Side-chain swaps in an antibody Fv against Glutaredoxin-1

The target, Glutaredoxin-1: MSAKTFVDGLLKSHKVVVFSKSYCPYCHKARAALESQNIKPGAMEWVEIDNRPDCSEIQDYLQSITGARSVPRVFINQKFFGGGDDTAAAAKNGKLAQLLKEAQAI

The starting Fv, numbered sequentially along each chain: VH: QITLKESGPTLVKPTQTLTLTCTFSGFSFSTGYTIDSWIRQPPGKALEWLASIDKRDKKFNNPSLKSRLTVTKDTSKNQVVLTMTNMDPVDTATYYCARSTPSPDFFFTLDIWGQGTLVTVSS VL: DIQMTQSPSSLSTSVGDRVTITCRASQDVDDFLAWYQQKPGKAPKLLIYAASSLQSGVASRFSGSGSGTDFTFTISSLQPEDVATYFCQQDLGYPKTFGQGTKLEIK

Folding the sequences together gives this model.
């Protein structure tokens, strides 16, 4: 399965998708922000890519659609939202809750 | 307010396996995202992080000890369990469990600690 | 591993004095740094997170500053109840590591 098919399939089937690496502190920032929002069961897919054989291919594809290889890559309602700092800031100012509500993820 | 309490043996012989349990209690349990950790402090020495487990069962182990450590949790019992194999006298320490309640500004900082339990490893 | 080195290792000063403790990381840890207080026979207590943010319920005489590799913890006016050992902890690298501690005493 190609990285494109894998990523696009997840974006289509979940209201929130995050591509992450297990020990990345900015991924942990994003996790904390999203977990504060009471997301509906099954609405968020959290993908740890660092132990996958296709990790680099996934990051290449994410770069092509978001502009960066860095993790986290947070998607809401099939659209790229941002990284860890973006997600944390949005949790503080209420924008994250607004986007999640519009996506019917909360 | 949530509290944490470590329980388990206080004396262990070399080569034995140590099992410690951290039990959580409080008036109202948080359903938010949390990370629970085991930390030890040998007498007169710095604290050493051992292992962590998050609410969704993702595990983190200190790489210098990874072959010896298992961290698990039982949410129905409000417990986190540390297992450490092949104990040696150098593992004598006070063992703490601690919890981080991450926010957008921090996440592995340990804001709630148990009292600690001294485990002595000797023949 | 990211090593955390504290200075001084011990400090004796008077009630009302300004206390300064430093922590140096062997690698850049951004602002992923916390400060803990540990009184004899007790578990550590979180005072400062994210290098400079005061934990809820902690007295305003405690403060932290710095980023990158050099961090400072300050008690603006030492109180008798502040006798303790103080530790820094980095939260960027893996494994998470602590400083060796600074023992604070009153003259």
């Amino acid at each position: 399965m190609s990285a494109k098919t894998f990523v696009d399939g997840l974006l289509k089937s979940h209201k929130v998708v995050v591509f992450s690496k297990s020990y990345c502190p900015y991924c942990h920032k994003a996790r904390a922000a999203l977990e504060s929002q009471n997301i509906k069961p099954g609405a968020m897919e959290w993908v740890e890519i660092d132990n996958r054989p296709d990790c680099s291919e996934i990051q290449d594809y994410l770069q092509s659609i978001t502009g960066a290889r860095s993790v986290p890559r947070v998607f809401i309602n099939q659209k790229f939202f941002g990284g860890g700092d973006d997600t944390a800031a949005a949790a503080k100012n209420g924008k994250l809750a607004q986007l999640l509500k519009e996506a019917q993820a909360i | 307010q949530i509290t944490l309490k470590e329980s388990g043996p206080t004396l262990v012989k070399p080569t034995q396996t140590l099992t410690l349990t951290c039990t959580f209690s409080g008036f109202s349990f948080s359903t938010g995202y949390t990370i629970d950790s085991w930390i030890r402090q040998p007498p007169g020495k710095a604290l050493e992080w051992l292992a962590s487990i998050d609410k969704r069962d993702k595990k983190f182990n200190n790489p210098s000890l990874k072959s010896r450590l298992t961290v698990t949790k039982d949410t129905s019992k409000n417990q986190v369990v540390l297992t450490m194999t092949n104990m040696d006298p150098v593992d004598t320490a006070t063992y703490y469990c601690a919890r981080s309640t991450p926010s957008p500004d921090f996440f592995f900082t340990l804001d709630i600690w148990g009292q600690g339990t001294l485990v002595t490893v000797s023949s | 591993d990211i090593q955390m080195t504290q200075s001084p290792s011990s400090l004796s000063t008077s009630v009302g004095d300004r206390v300064t403790i430093t922590c140096r990381a062997s690698q850049d840890v951004d602002d992923f740094l916390a400060w803990y207080q540990q009184k004899p026979g007790k578990a550590p207590k979180l005072l400062i997170y994210a290098a400079s943010s005061l934990q809820s319920g902690v007295a305003s005489r405690f403060s932290g500053s710095g980023s990158g590799t050099d961090f400072t913890f300050t008690i603006s006016s030492l109180q008798p109840e502040d006798v303790a050992t103080y530790f820094c902890q980095q939260d960027l690298g893996y494994p998470k590591t602590f400083g060796q501690g600074t023992k604070l005493e009153i003259k």

All structures and outcomes here are computed predictions of the interface, not measurements.

Step 1. What does heavy-chain D105I do to the starting design?

Result: The swap is predicted to diminish binding. Aspartate lies against target K92 and forms a salt bridge with it, while the isoleucine variant cannot be placed reliably on the target. Losing the charge pair is a likely cause. The start remains the working design.

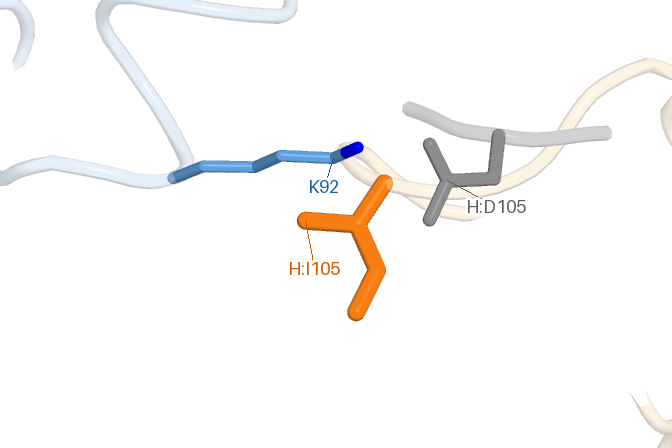
Heavy-chain D105I near target K92, with the old side chain gray, the new one orange and the target blue. Dashes in these pictures mark polar contacts in a single prediction; the description keeps to bonds found in a majority of the models.

Step 2. How does light-chain Y94M fare?

Result: The modelled interface deteriorates, so tyrosine stays. It rests against target Y23 and hydrogen-bonds to it. Methionine has neither the ring nor the hydroxyl, which may be why its variant has no dependable pose.

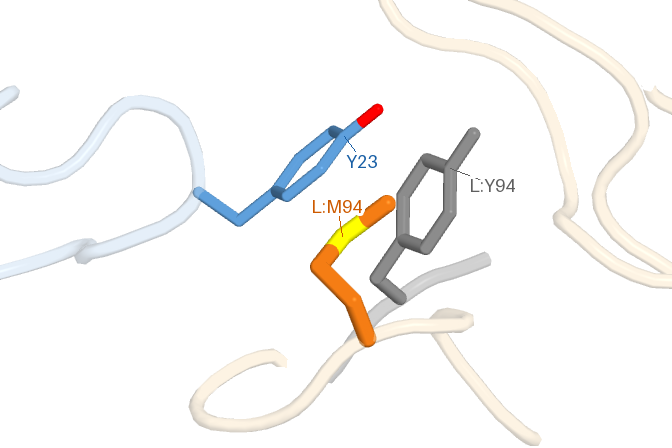
Light-chain Y94M beside target Y23.

Step 3. What happens with heavy-chain D105W?

Result: Predicted binding diminishes, and the swap is dropped. The binder's placement becomes uncertain, suggesting that a broad ring cannot substitute for the salt bridge to target K92.

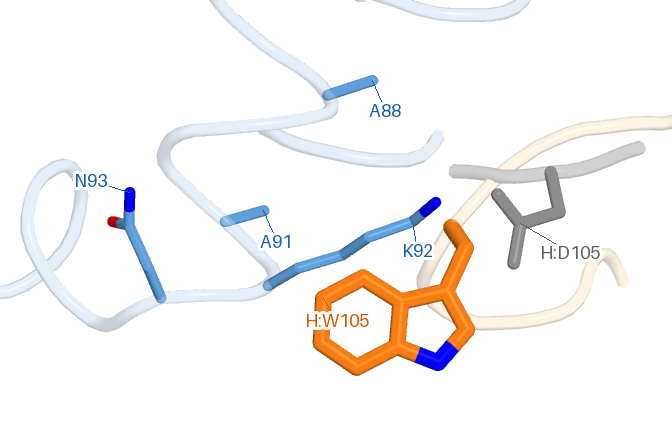
Heavy-chain D105W, overlaid on the earlier pose, near target A88, A91, K92 and N93.

Step 4. What comes of heavy-chain R56Q?

Result: Predicted binding is about the same. Arginine forms a salt bridge with target E35 but sits near the similarly charged target R31. Glutamine instead hydrogen-bonds to R31, so the lost attraction may balance the relieved repulsion and new bond. The working design keeps arginine.

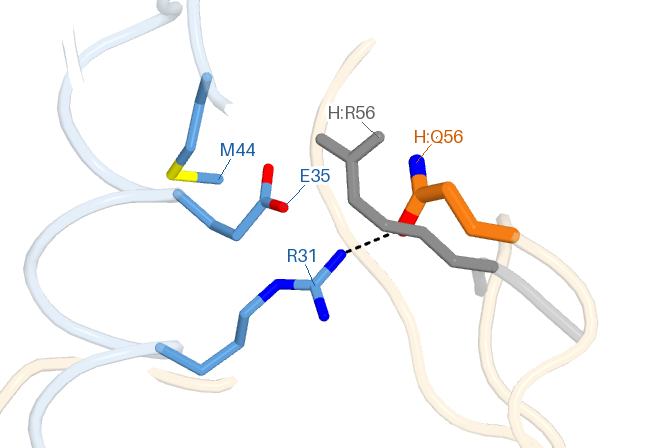
Heavy-chain R56Q among target R31, E35 and M44.

Step 5. Does light-chain F32L make a difference?

Result: The modelled interface holds roughly level, and the swap is not kept. Phenylalanine covers target P25 and Y26, whereas leucine only grazes target K29. The binder shifts: light-chain Y94 meets target H28, and heavy-chain K58 loses its hydrogen bond to target S22. The rearrangement may compensate for the missing ring.

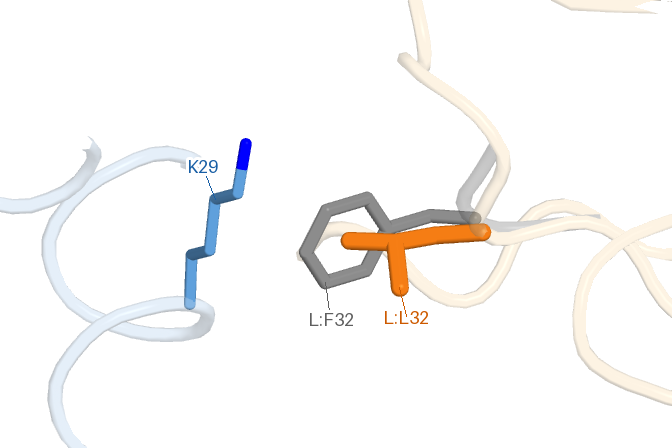
Light-chain F32L near target K29, with the old binder overlaid on the new pose.

Step 6. What follows from heavy-chain Y33K/light-chain F32S?

Result: The pair is predicted to diminish binding and is discarded. The tyrosine lies against target R31 and E35, and the phenylalanine against target P25 and Y26. With both rings gone, no trustworthy pose emerges, and neither swap can be blamed alone.

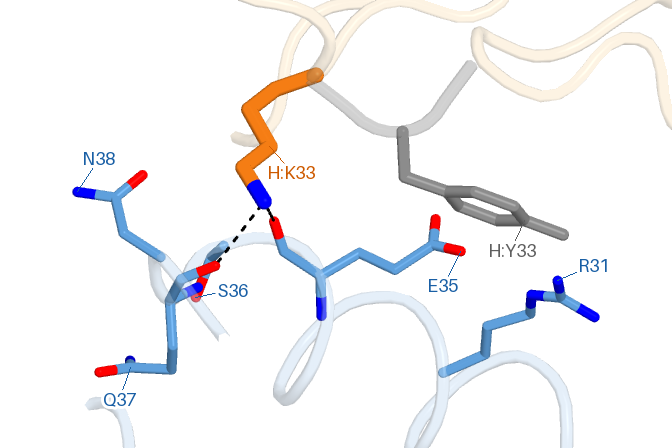
Heavy-chain Y33K near target R31, E35 and S36.

Step 7. How about heavy-chain Y33E/D105L?

Result: The modelled interface deteriorates, leaving the working design unchanged. The pair removes the ring beside target R31 and E35 and the charge that pairs with target K92. Either loss could matter, but the structure is too uncertain to show new contacts.

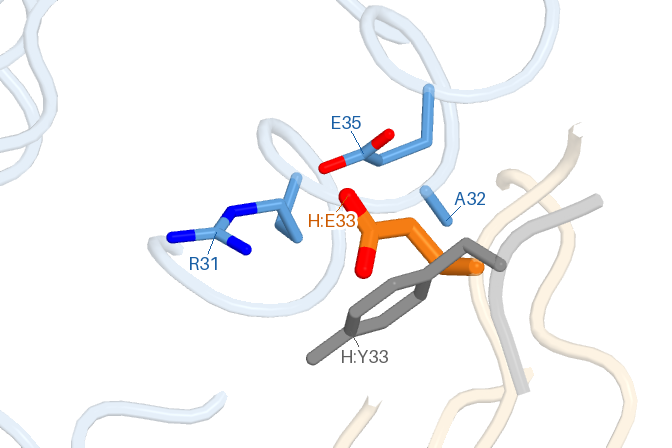
Heavy-chain Y33E, overlaid on the earlier pose, near target R31, A32 and E35.

Step 8. What does heavy-chain Y33W/light-chain F32K do?

Result: Expected binding diminishes, and neither swap stays. Tryptophan brings a larger ring to the position by target R31 and E35, and lysine brings a charge to the one by target P25 and Y26. Without a reliable pose, their effects remain unresolved.

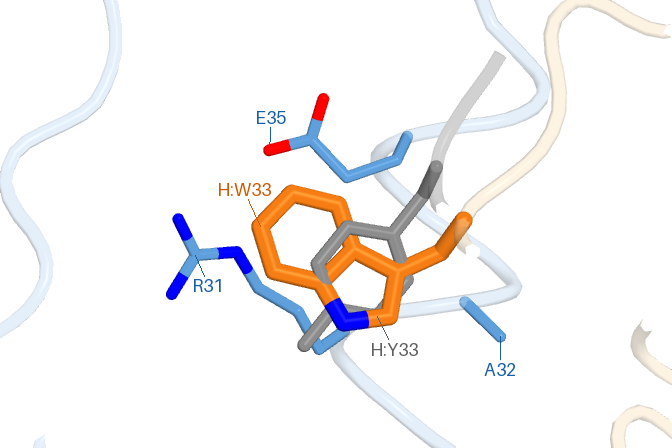
Heavy-chain Y33W beside target R31, A32 and E35.

Step 9. Where does light-chain D91V lead?

Result: The modelled interface deteriorates, so aspartate remains. It only brushes target P25, yet the valine variant has no clear placement. The contacts do not explain this outcome.

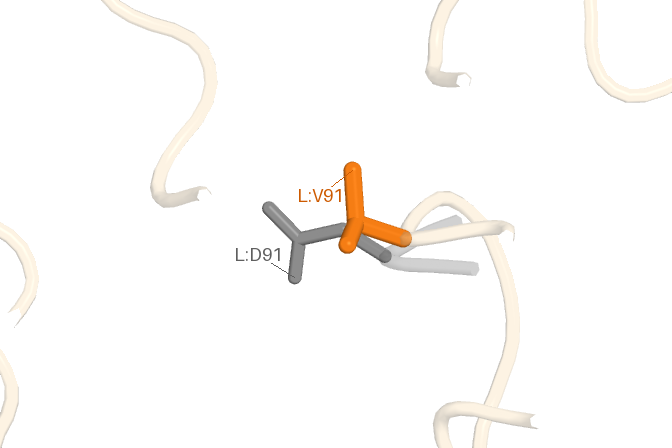
Light-chain D91V, with no target residue close enough to draw.

Step 10. What is the effect of heavy-chain F107D?

Result: The swap is predicted to boost binding greatly and enters the working design. Phenylalanine at this CDR-H3 position leans on target P25 and K29, while aspartate forms a salt bridge with K29. That helical lysine seems to prefer a partner for its charged tip over purely nonpolar contact. Elsewhere, heavy-chain Y33, R56 and P102 gain packing against target H28, R31 and A32, respectively, although heavy-chain K58 loses its hydrogen bond to target S22.

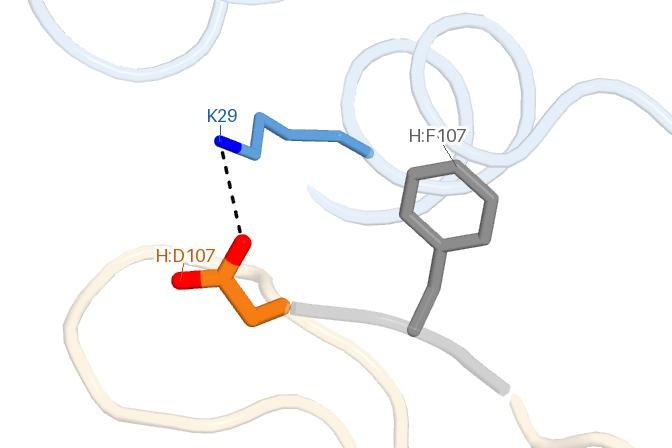
Heavy-chain F107D near target K29, with the old binder overlaid on the new pose.

Step 11. How does the working design respond to heavy-chain D105P?

Result: Its modelled interface deteriorates sharply, and the swap is dropped. Proline cannot keep the salt bridge to target K92, and the pose becomes indeterminate. Its rigid backbone may also distort the loop.

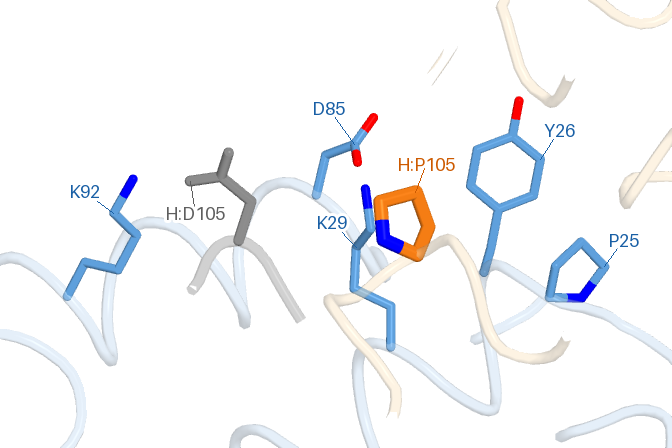
Heavy-chain D105P, overlaid on the earlier pose, with target P25, Y26, K29, D85 and K92.

Step 12. What happens with heavy-chain R56Y?

Result: The modelled interface improves, and tyrosine is carried forward. In the working design, this CDR-H2 arginine presses against target R31, positive charge beside positive charge. Tyrosine lies along target R31 and E35 and hydrogen-bonds to E35. It probably helps by removing repulsion while engaging both residues, where glutamine engages only R31. Heavy-chain K58 also reaches target E48, and heavy-chain F106 reaches target S36.

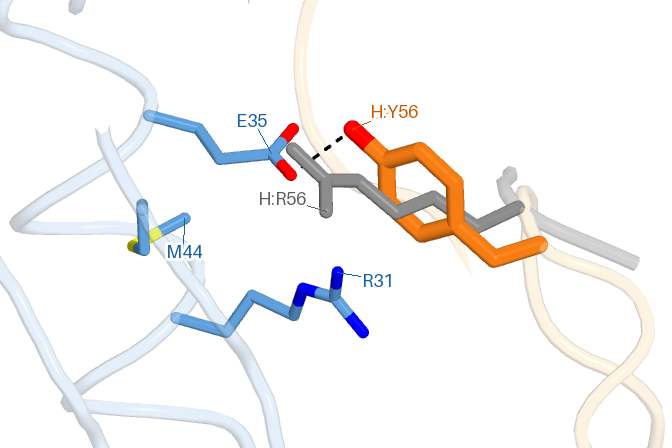
Heavy-chain R56Y among target R31, E35 and M44.

Step 13. What comes of heavy-chain F60L?

Result: Predicted binding hardly moves, and phenylalanine stays. Its ring touches target S22, Y23 and H28. Leucine keeps S22 and Y23, which may be enough here, even though heavy-chain F106 parts from target S36 and light-chain L92 from target Y26.

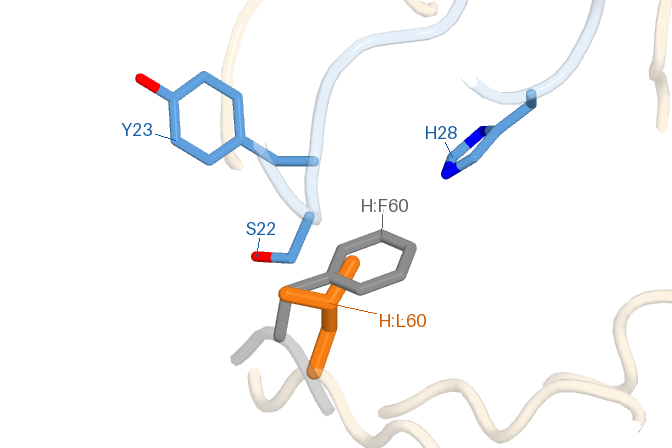
Heavy-chain F60L beside target S22, Y23 and H28.

Step 14. How does heavy-chain D107Y/F108L fare?

Result: Together the swaps are predicted to boost binding, and both join the working design. Tyrosine replaces the salt bridge to target K29 with a hydrogen bond and packing, plausibly suiting both the lysine's tip and its hydrocarbon stem. Leucine keeps phenylalanine's contact with target H28 but gives up target A32, which heavy-chain Y33 picks up. Neither swap can take sole credit.

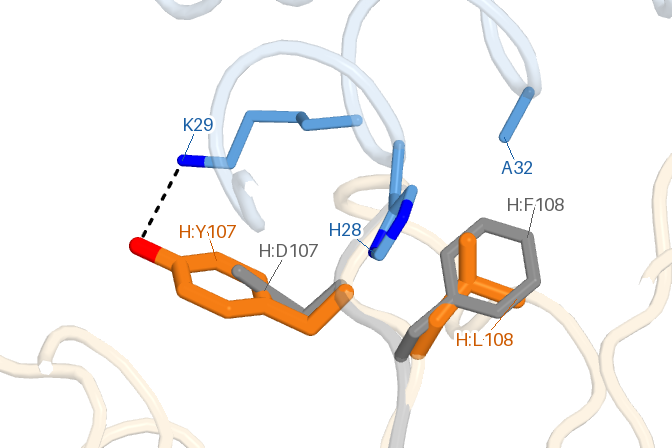
Heavy-chain D107Y/F108L with target H28, K29 and A32.

Step 15. What follows from heavy-chain Y56L/F106V?

Result: Predicted binding diminishes steeply, so both are set aside. Leucine still touches target R31 but loses tyrosine's packing and hydrogen bond with target E35. Phenylalanine spans target A32, A33, S36, A88 and A91, while the smaller valine meets target K29, A32 and A88. Heavy-chain K55 also loses its salt bridge to target E35. Reduced contact at either site could be responsible.

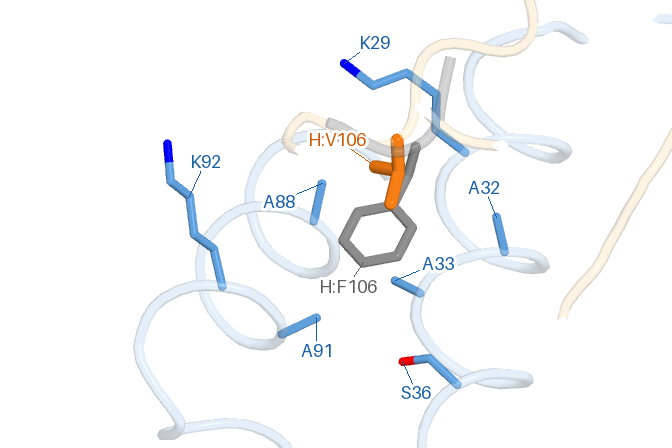
Heavy-chain F106V near target K29, A32, A33, S36, A88 and A91.

Step 16. What does heavy-chain I35T do?

Result: The modelled interface is essentially as good as before, and isoleucine is retained. Threonine loses the steady contact with target H28, while heavy-chain K58 trades packing against target E48 for a hydrogen bond to target S22. These changes may offset one another.

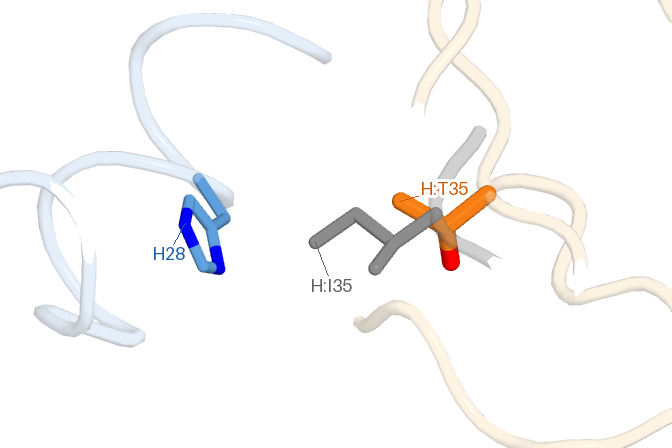
Heavy-chain I35T near target H28.

Step 17. Does light-chain F32Q make a difference?

Result: It is predicted to diminish binding and is not kept. Glutamine retains the ring's contact with target P25 but not Y26, and heavy-chain Y33 and K58 lose target E35 and E48, respectively. Since leucine is tolerated in the starting design without touching target Y26, polarity or these indirect losses may matter more than that contact alone.

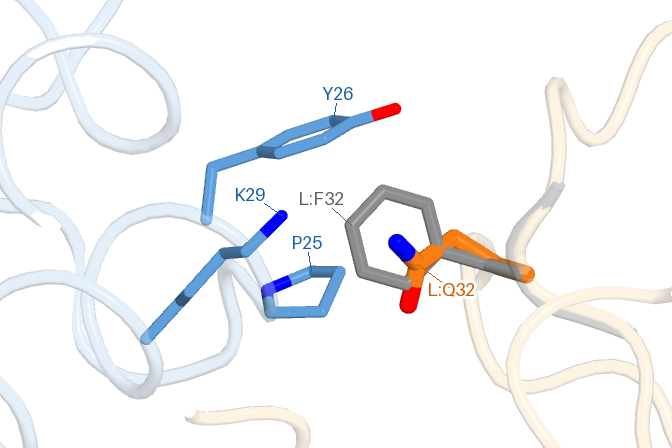
Light-chain F32Q with target P25, Y26 and K29.

Step 18. What is the effect of heavy-chain F106E/light-chain F32W?

Result: The modelled interface deteriorates severely, and the working design stands. Glutamate keeps target A32, A33 and A88 and adds K29, but loses S36 and A91. Tryptophan keeps target P25 and Y26, adding contact with K29 and a hydrogen bond to Y26. Placing a charge on an alanine-rich surface is a plausible cost, though the paired swaps cannot be separated.

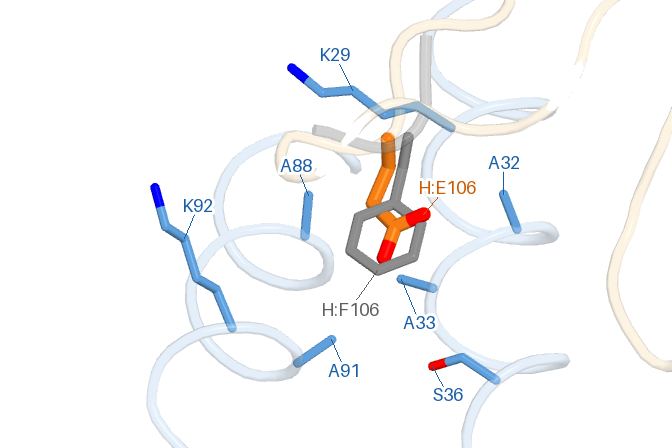
Heavy-chain F106E near target K29, A32, A33, S36, A88 and A91.

The best design overall carries heavy-chain R56Y/F107Y/F108L and is predicted to bind far better than the start: VH: QITLKESGPTLVKPTQTLTLTCTFSGFSFSTGYTIDSWIRQPPGKALEWLASIDKYDKKFNNPSLKSRLTVTKDTSKNQVVLTMTNMDPVDTATYYCARSTPSPDFYLTLDIWGQGTLVTVSS VL: DIQMTQSPSSLSTSVGDRVTITCRASQDVDDFLAWYQQKPGKAPKLLIYAASSLQSGVASRFSGSGSGTDFTFTISSLQPEDVATYFCQQDLGYPKTFGQGTKLEIK

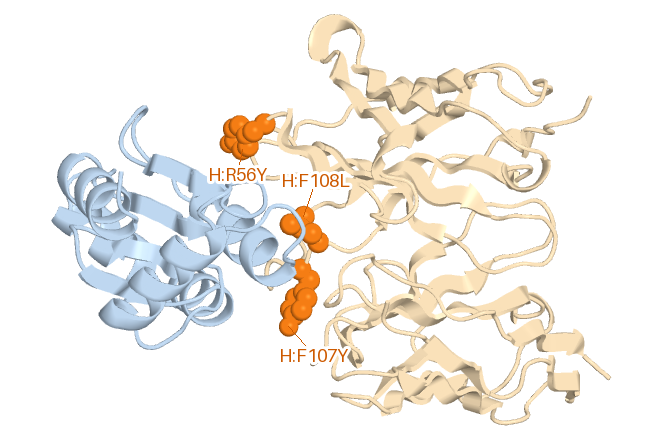
The whole final complex, with the target pale blue, the binder pale orange and side chains that differ from the start as orange spheres.

Against Glutaredoxin-1, the predictions favor side chains that combine packing with polar bonds along the charged helix. Tyrosine at heavy-chain 56 serves target R31 and E35, alongside heavy-chain Y33 and the salt bridge from heavy-chain K55. Heavy-chain 107 favors a polar partner for target K29: aspartate or, better, tyrosine paired with heavy-chain L108.

They also favor keeping heavy-chain D105 opposite target K92, light-chain Y94 against target Y23, and a nonpolar residue at light-chain 32. The ring of heavy-chain F106 appears to suit the target's alanine patch, though the evidence for it, as for heavy-chain Y33, comes only from paired swaps. Heavy-chain 35 and 60 tolerate smaller side chains. The predictions argue against a positive charge beside target R31, losing the acid at heavy-chain 105, and probably shrinking or charging heavy-chain 106. They also caution against replacing light-chain D91, however slight its contact with the target.